The target was a DUF4926 domain-containing protein from Mycobacteriaceae.

Target sequence: MYAEHDVVVLTRDLPEEGLVAGDVGAVVGRYAAGGYEVEFTAADGSTIAVVTLASDDIRPRRRREILHVREVA

Starting antibody Fv, with each chain numbered sequentially: VH: EVQLVESGGGVVQPGRSLRLSCAASGFTLEVPRSHWVRQAPGKGLEWVAVILPFINTTYYADSVKGRFTISRDNSKSTLYLQMNNLRAEDTAVYYCARTTIYYTSSDFYLIKALPYWGQGTLVTVSS VL: QSVLTQPPSVSAAPGQKVTISCSGSSSKTGNRKISWYQQLPGTAPKLLIYDNNKRPSGIPDRFSGSKSGTSATLGITGLQTGDEADYYCGTAEGGALVMVFGGGTKLTVL

A model of the two together, with the target as the first chain:
């Protein structure tokens, strides 16, 4: 479904991680049984979070989406 | 049957180095997170380090940052802890531990706990 | 850094119930899942409870967990002399699962 380096969009809030639906991340690995490791990175290149997500927790960017930024606390 | 077995502990002088190993067997899935946790004699559990799968992202307790390095060799199913510039306060039993992923009929999620532990290996730092 | 506070010791007679508390020092710990570990003398820790109140396979139902806000409780009913151990609460920070453990509680079965 998703490959390493694919850009993905979070589909639900992850409050324990400080992440919200719409946050953009990158797939850094895929588990054989299904599911993904996804890295969310700040603009300075620092890692905000690396989370284990099911395929339903992420989606590709949609063709007509305008990307916005969110500053983390 | 899953097993984690630590090795490489011993007695060393302050300022010296040791490398710990943790051999894993019986696991059928990739390991989401691998940890070292230590316990000084008569004291509680202290988390030391974690390494994430697929990428070389690592995190360390402040007490060991800059001195210890966690690493893995997936071809040998082995986790390592390189401990440099050892101090008396590093004296402890060192455990490797790991998380897992559970699958339910509708869910796939990472367990936010440590279900698997080795038996531990003792490191004693004394002159 | 988050601190998890546990009483240093608790005791009860065989057959009775005991509870062990675990309190967070930060409002952010209120959103985190609590786990509980049993450490029998001379052995490695063993996971008793994860996700606040769930038991791994093989853990009897006389072990239970609950959480309210930043405070969590391990309950043990039908105490046995073999339950005499140290008990630790723990939580995982962030997606990396940086672990934080409580100071531990020694359970004595009188």

All structures and binding outcomes described here were computed, and none was tested by experiment.

The first candidate combined heavy-chain F54→Q and Y103→W, and the predicted outcome was a large loss against the template, the best design so far and here the starting Fv. F54, in CDR-H2, had rested across target G29, R30, Y31 and E37, while Y103, in CDR-H3, met target A33. The candidate could not be placed reliably on the target. Exchanging a broad aromatic face for a flexible amide plausibly hurt, although the bulkier tryptophan may have contributed.

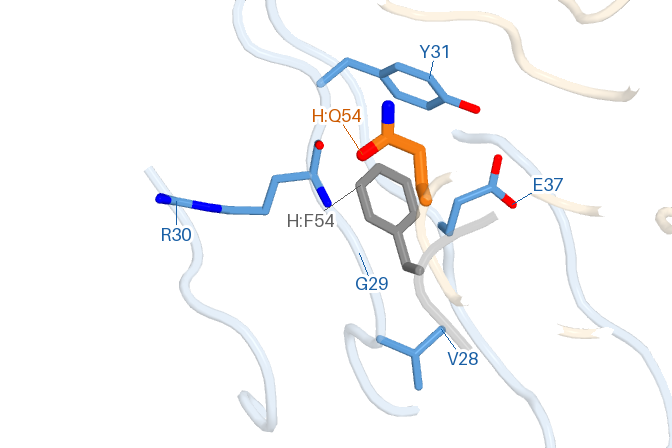
Heavy-chain F54→Q near target G29, R30, Y31 and E37, with the old side chain gray, the new one orange and target residues blue. Only one of the repeated predictions is pictured each time, with dashes for its possible hydrogen bonds; the text goes by what most predictions agree on, which may be fewer bonds.

The modeled complex suggested that heavy-chain P32→I and F54→L, with light-chain N31→M, loosened binding. Heavy-chain I32 made fuller contact with target Y31, and light-chain M31 reached target P15. Leucine kept much of the phenylalanine's footprint but lost target E37, and its CDR-H2 neighbors lost contacts with target E37 and V50. Hydrophobicity alone may therefore have been insufficient at heavy-chain 54, where a flat ring seemed to help seat the loop.

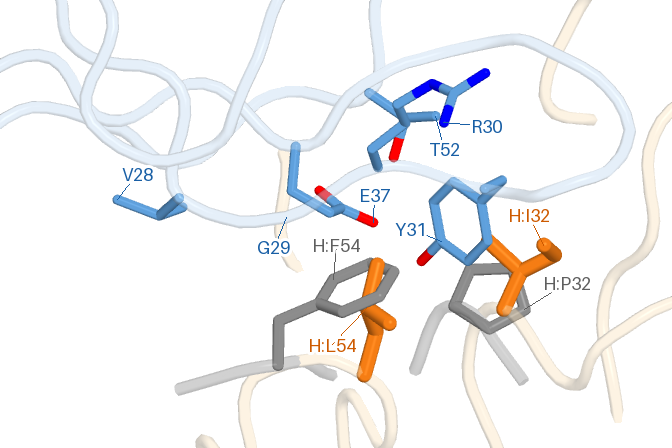
Heavy-chain F54→L and P32→I beside target G29, R30, Y31 and E37.

With heavy-chain I55→T and light-chain N31→H and G94→P, predicted binding came out stronger than for the template. Threonine kept the contact with target V28 and gave up V50. In the light chain, H31 lay against target P15 and E16, and P94 against E17, where the former residues had only grazed the surface. Light-chain K33 also met target E16, and light-chain G95 gained a backbone hydrogen bond to target V50. Proline may have steadied CDR-L3 for that pairing. This candidate became the template.

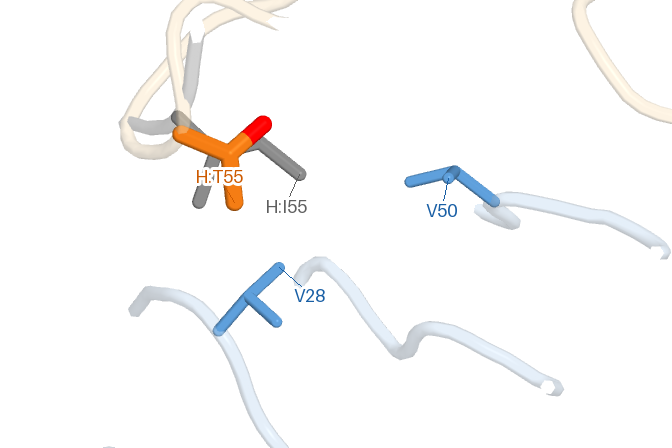
Heavy-chain I55→T with target V28 and V50.

Applied to this template, heavy-chain F54→H and Y103→F with light-chain G95→Y disfavored binding in the model. Histidine hydrogen-bonded to the backbone of target R30 but covered much less of the strand, and F103 left target A33. Light-chain Y95 reached target A49, but the glycine's backbone hydrogen bonds to target E17 and V50 disappeared. A large side chain probably obstructed the close approach that glycine allowed.

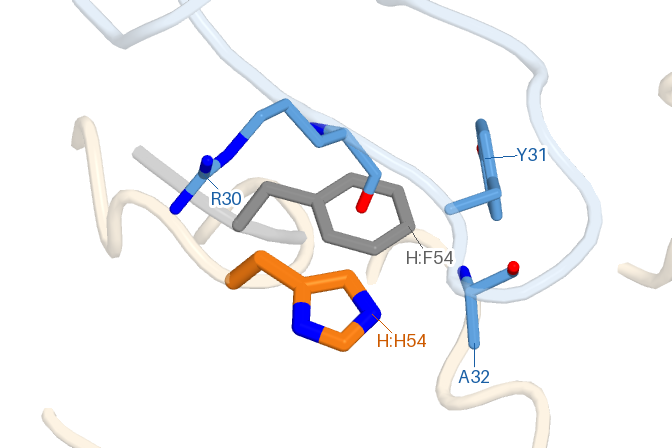
Heavy-chain F54→H near target R30, Y31 and A32, with the old binder laid onto the new pose.

Heavy-chain P32→T with Y59→W was predicted to be roughly affinity-neutral. Threonine in CDR-H1 gave up the proline's contact with target Y31, while tryptophan in CDR-H2 settled against target T47, which tyrosine had only brushed. The effects may have cancelled, or both may have been small. The template was retained.

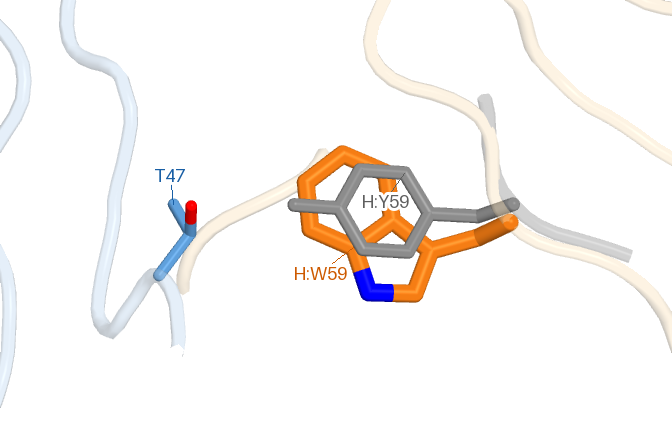
Heavy-chain Y59→W beside target T47.

For light-chain H31→N and P94→G, the computed outcome relative to the template was a loss. These reversions left only glancing contact with target P15, E16 and E17, and light-chain K33 also slipped away from target E16. Because heavy-chain T55 remained, the comparison showed that the two light-chain rings contributed as a pair, though it did not apportion the benefit between them.

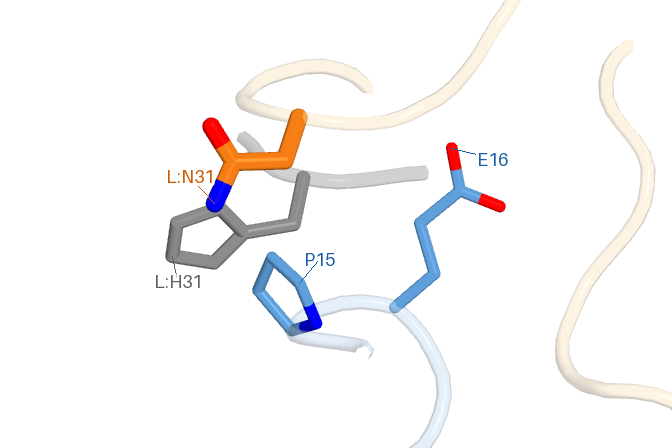
Light-chain H31→N with target P15 and E16.

Modeling indicated that light-chain R32→L and A96→Q tightened binding. Position 32, in CDR-L1, only skimmed target E16 before and after. In CDR-L3, however, alanine had made no lasting contact, whereas Q96 hydrogen-bonded to target E17 and the backbone of T52 and lay against V51. Neighboring light-chain L97 gained contact with target V50. Glutamine's reach and its ability to donate hydrogen bonds offered the likelier explanation, although it was not tested alone. Both substitutions entered the template.

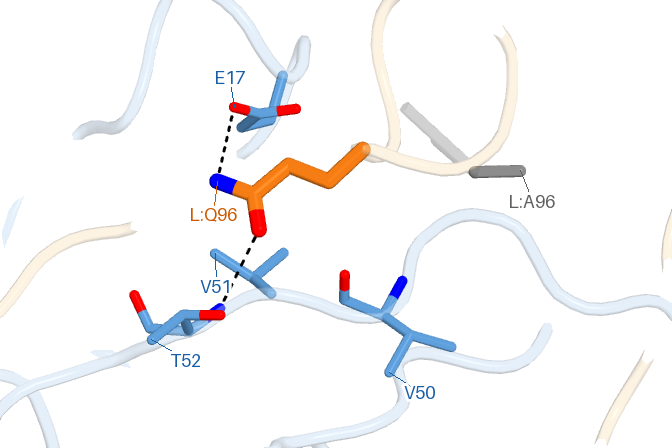
Light-chain A96→Q among target E17, V50, V51 and T52.

With heavy-chain E30→N, L52→F and L110→I, predicted binding was far weaker than for the template. E30 had been only marginally in contact with target R30, while L52 rested on target V50 and L110 on target T52. No dependable arrangement of the complex emerged. A larger ring or a shifted branch could have crowded the target strand, but the contacts could not identify the cause.

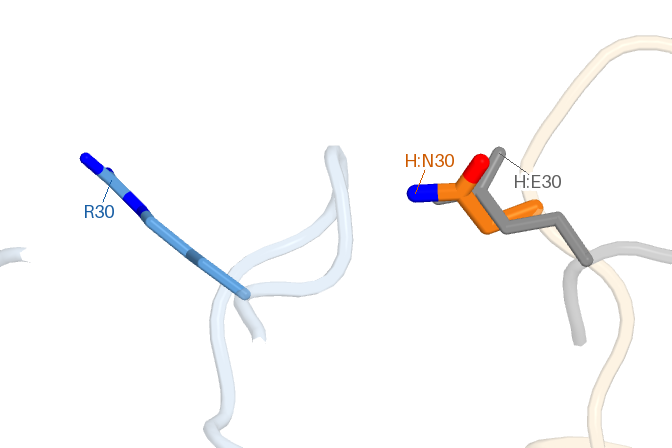
Heavy-chain E30→N near target R30.

Introducing heavy-chain T55→I with light-chain P94→G and Q96→A strongly disfavored modeled binding. Isoleucine regained target V50, but glycine retreated from target E17 and alanine lost the glutamine's hydrogen bonds. Heavy-chain K112 also lost its salt bridge to target E17. The recovered hydrophobic contact apparently could not compensate for dismantling the interactions around this glutamate.

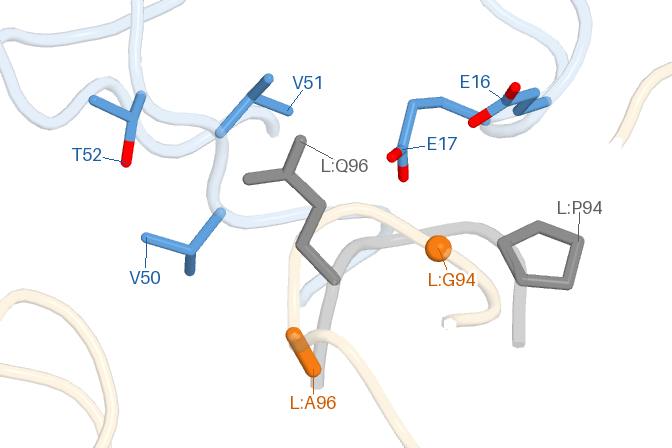
Light-chain Q96→A and P94→G near target E16, E17, V50, V51 and T52.

The variant bearing heavy-chain T55→V and light-chain H31→T and Q96→K had a greatly reduced predicted affinity. Valine preserved the contact with target V28, but light-chain T31 scarcely reached target P15. Lysine might have seemed a natural partner for target E17, yet it merely brushed target I48 and reproduced none of the glutamine's hydrogen bonds. Heavy-chain K112 also lost its salt bridge to target E16. Geometry seemed to matter more than complementary charge at light-chain 96.

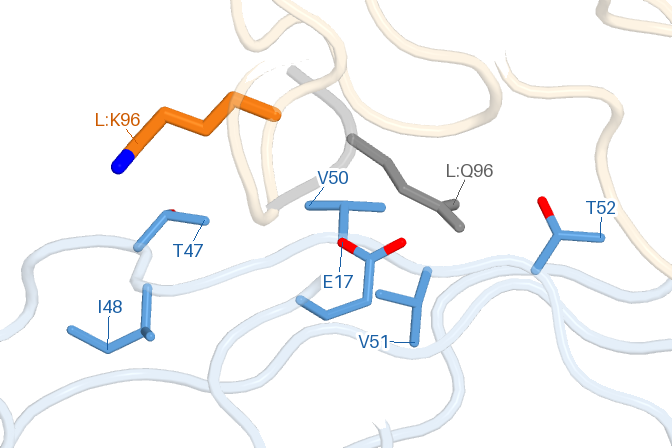
Light-chain Q96→K with target E17, I48, V50, V51 and T52.

The predicted outcome for heavy-chain T99→G, Y109→R and A113→G, compared with the template, was a gain. Of these CDR-H3 positions, 99 and 113 had no persistent target contact in either form, and 109 only grazed target T52. Heavy-chain F108 regained target L53, while light-chain Q96 lost its hydrogen bond to target T52. These contacts did not readily explain the result, though the glycines may have let the loop settle differently. The candidate was carried forward as the template.

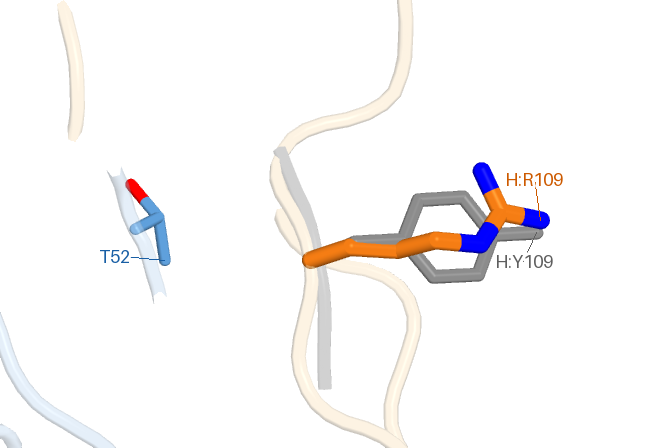
Heavy-chain Y109→R beside target T52.

The modeled complex suggested that heavy-chain Y103→F, D107→S and K112→Q loosened binding. Phenylalanine still met target A33 this time, and position 107 remained at the fringe of target A54. The clearest change was at 112, where lysine had formed salt bridges with target E16 and E17 and neutral glutamine made no sustained contact. Light-chain contacts with target E16 and V51 also lapsed. Removing the positive charge beside the acidic helix was the most plausible cause.

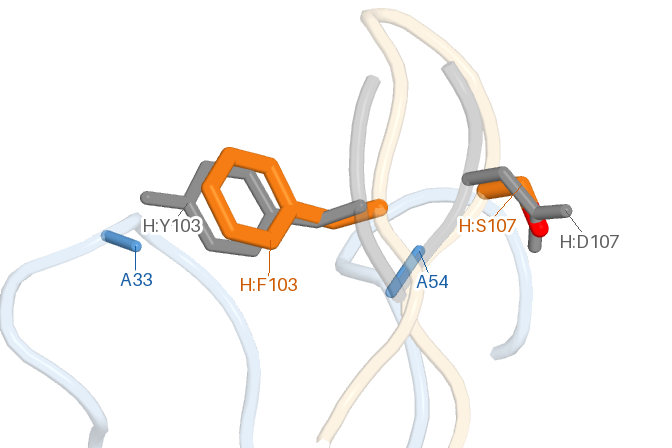
Heavy-chain Y103→F and D107→S with target A33 and A54.

With heavy-chain R33→S, F54→W and F108→N, computed binding came out much weaker, and no credible binding mode was found. R33, in CDR-H1, had formed a salt bridge with target E37 and a hydrogen bond to the backbone of V50. F108 had spanned target Y31, A33 to G35 and T52 to A54. Small polar residues were unlikely to replace either role, and the effect of enlarging the ring at heavy-chain 54 could not be separated from theirs.

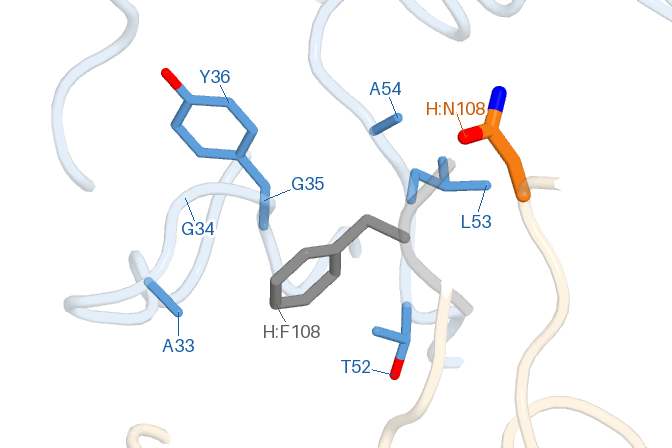
Heavy-chain F108→N near target A33 to Y36 and T52 to A54, with the variant laid onto the earlier design's pose.

Applied to the template, heavy-chain E30→K, Y103→L and S106→E were predicted to disfavor binding sharply. E30 had lain against target Y31 and hydrogen-bonded to the backbone of A32, and lysine did neither. Leucine hardly reached target A33, and E106 lost the serine's faint contact with target A54. The binder's hold on this target loop had evidently thinned, perhaps partly because lysine brought a like charge near target R30.

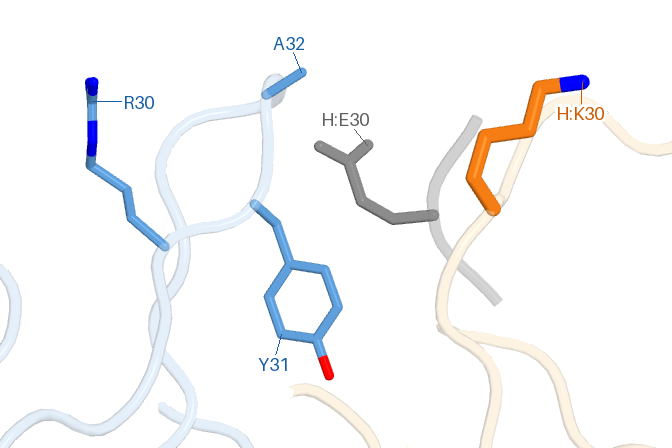
Heavy-chain E30→K near target R30, Y31 and A32.

Heavy-chain R33→L, L52→I and F108→W together made a strongly affinity-reducing change in the prediction. The position of the binder became uncertain, so no new contacts could be assigned. Leucine could not supply the arginine's salt bridge to target E37, isoleucine altered the shape presented to target V50, and tryptophan may have been too large for the phenylalanine's site. Any of these could have been responsible.

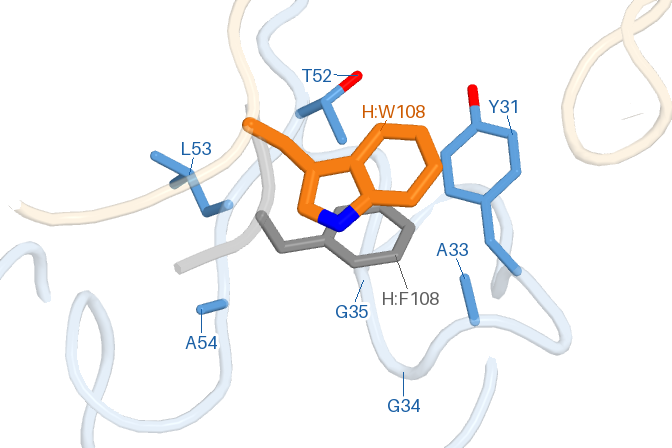
Heavy-chain F108→W among target Y31, A33 to G35 and T52 to A54.

For heavy-chain F108→A with light-chain K33→S, the modeled outcome was a large loss against the template. Alanine retained only target A54 from the ring's broad footprint. Serine still engaged target E16, but through hydrogen bonds in place of a salt bridge. The missing ring probably dominated, since target G34 and G35, lacking side chains, offered an open surface well suited to an aromatic face.

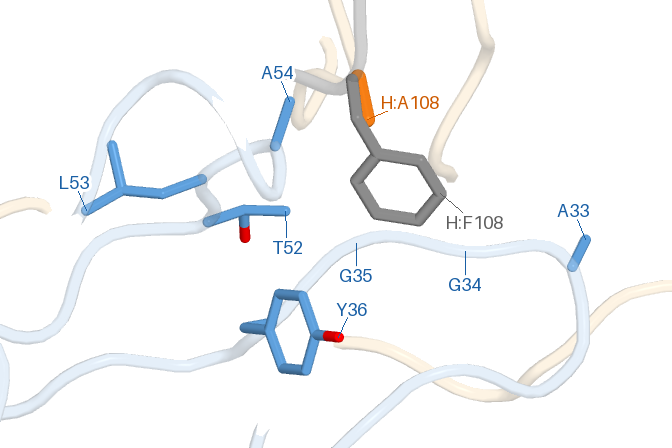
Heavy-chain F108→A with target A33 to Y36 and T52 to A54.

Modeling indicated that heavy-chain T55→V with light-chain H31→G and L97→N loosened binding greatly. Valine again kept target V28, but glycine lost target P15, and asparagine made only slight contact with target V50, where leucine had fitted closely. Losing these nonpolar light-chain contacts was a reasonable explanation, although a cost from the threonine's missing hydroxyl could not be excluded.

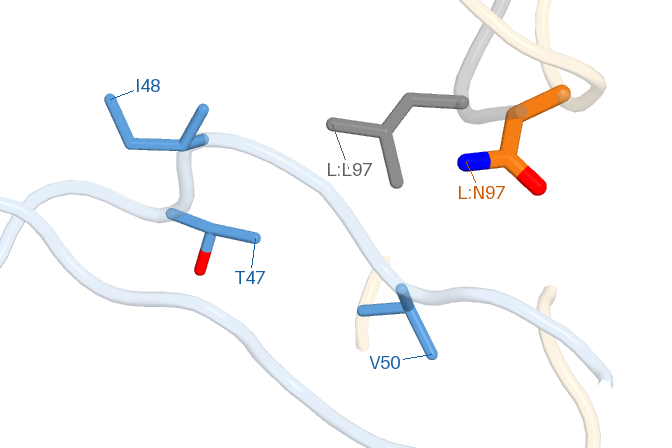
Light-chain L97→N near target T47, I48 and V50.

The best design overall carried heavy-chain I55→T, T99→G, Y109→R and A113→G, and light-chain N31→H, R32→L, G94→P and A96→Q. It was predicted to bind far better than the starting Fv, with a confidently modeled interface.

Final sequence: VH: EVQLVESGGGVVQPGRSLRLSCAASGFTLEVPRSHWVRQAPGKGLEWVAVILPFTNTTYYADSVKGRFTISRDNSKSTLYLQMNNLRAEDTAVYYCARGTIYYTSSDFRLIKGLPYWGQGTLVTVSS VL: QSVLTQPPSVSAAPGQKVTISCSGSSSKTGHLKISWYQQLPGTAPKLLIYDNNKRPSGIPDRFSGSKSGTSATLGITGLQTGDEADYYCGTAEPGQLVMVFGGGTKLTVL

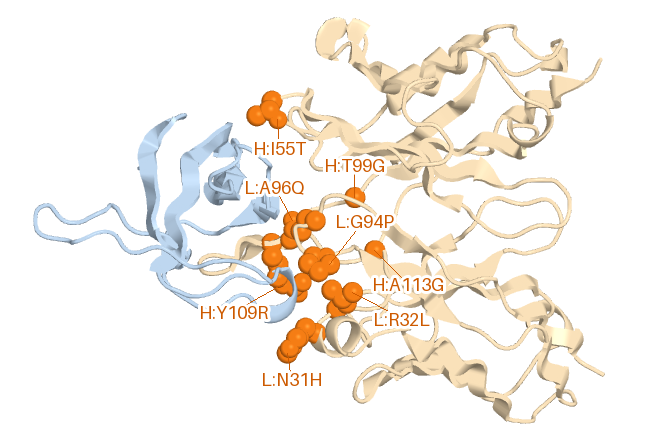
The whole final complex, with the target pale blue, the binder pale orange and side chains that differ from the start as orange spheres.

The predictions favored a binder that covered the target's strands with aromatic rings and met its glutamates with well-placed polar groups. In the heavy chain, that meant phenylalanine at 54 across target G29 to Y31, phenylalanine at 108 over target G34, G35 and T52 to A54, arginine at 33 for target E37, and lysine at 112 for target E16 and E17. Heavy-chain E30 and Y103 held the target's Y31 to A33 segment, and heavy-chain L52 met target V50.

In the light chain, the predictions favored histidine at 31 against target P15, lysine at 33 beside target E16, proline at 94 and a hydrogen-bonding glutamine at 96 against target E17, glycine at 95 for backbone pairing, and leucine at 97 on target V50. Since substitutions came in groups, these individual preferences remained inferences. The changes to avoid, on the same predicted evidence, were replacing either phenylalanine, removing the basic partners of the target's glutamates, adding bulk at light-chain 95, and exchanging light-chain Q96 for a short or positively charged side chain.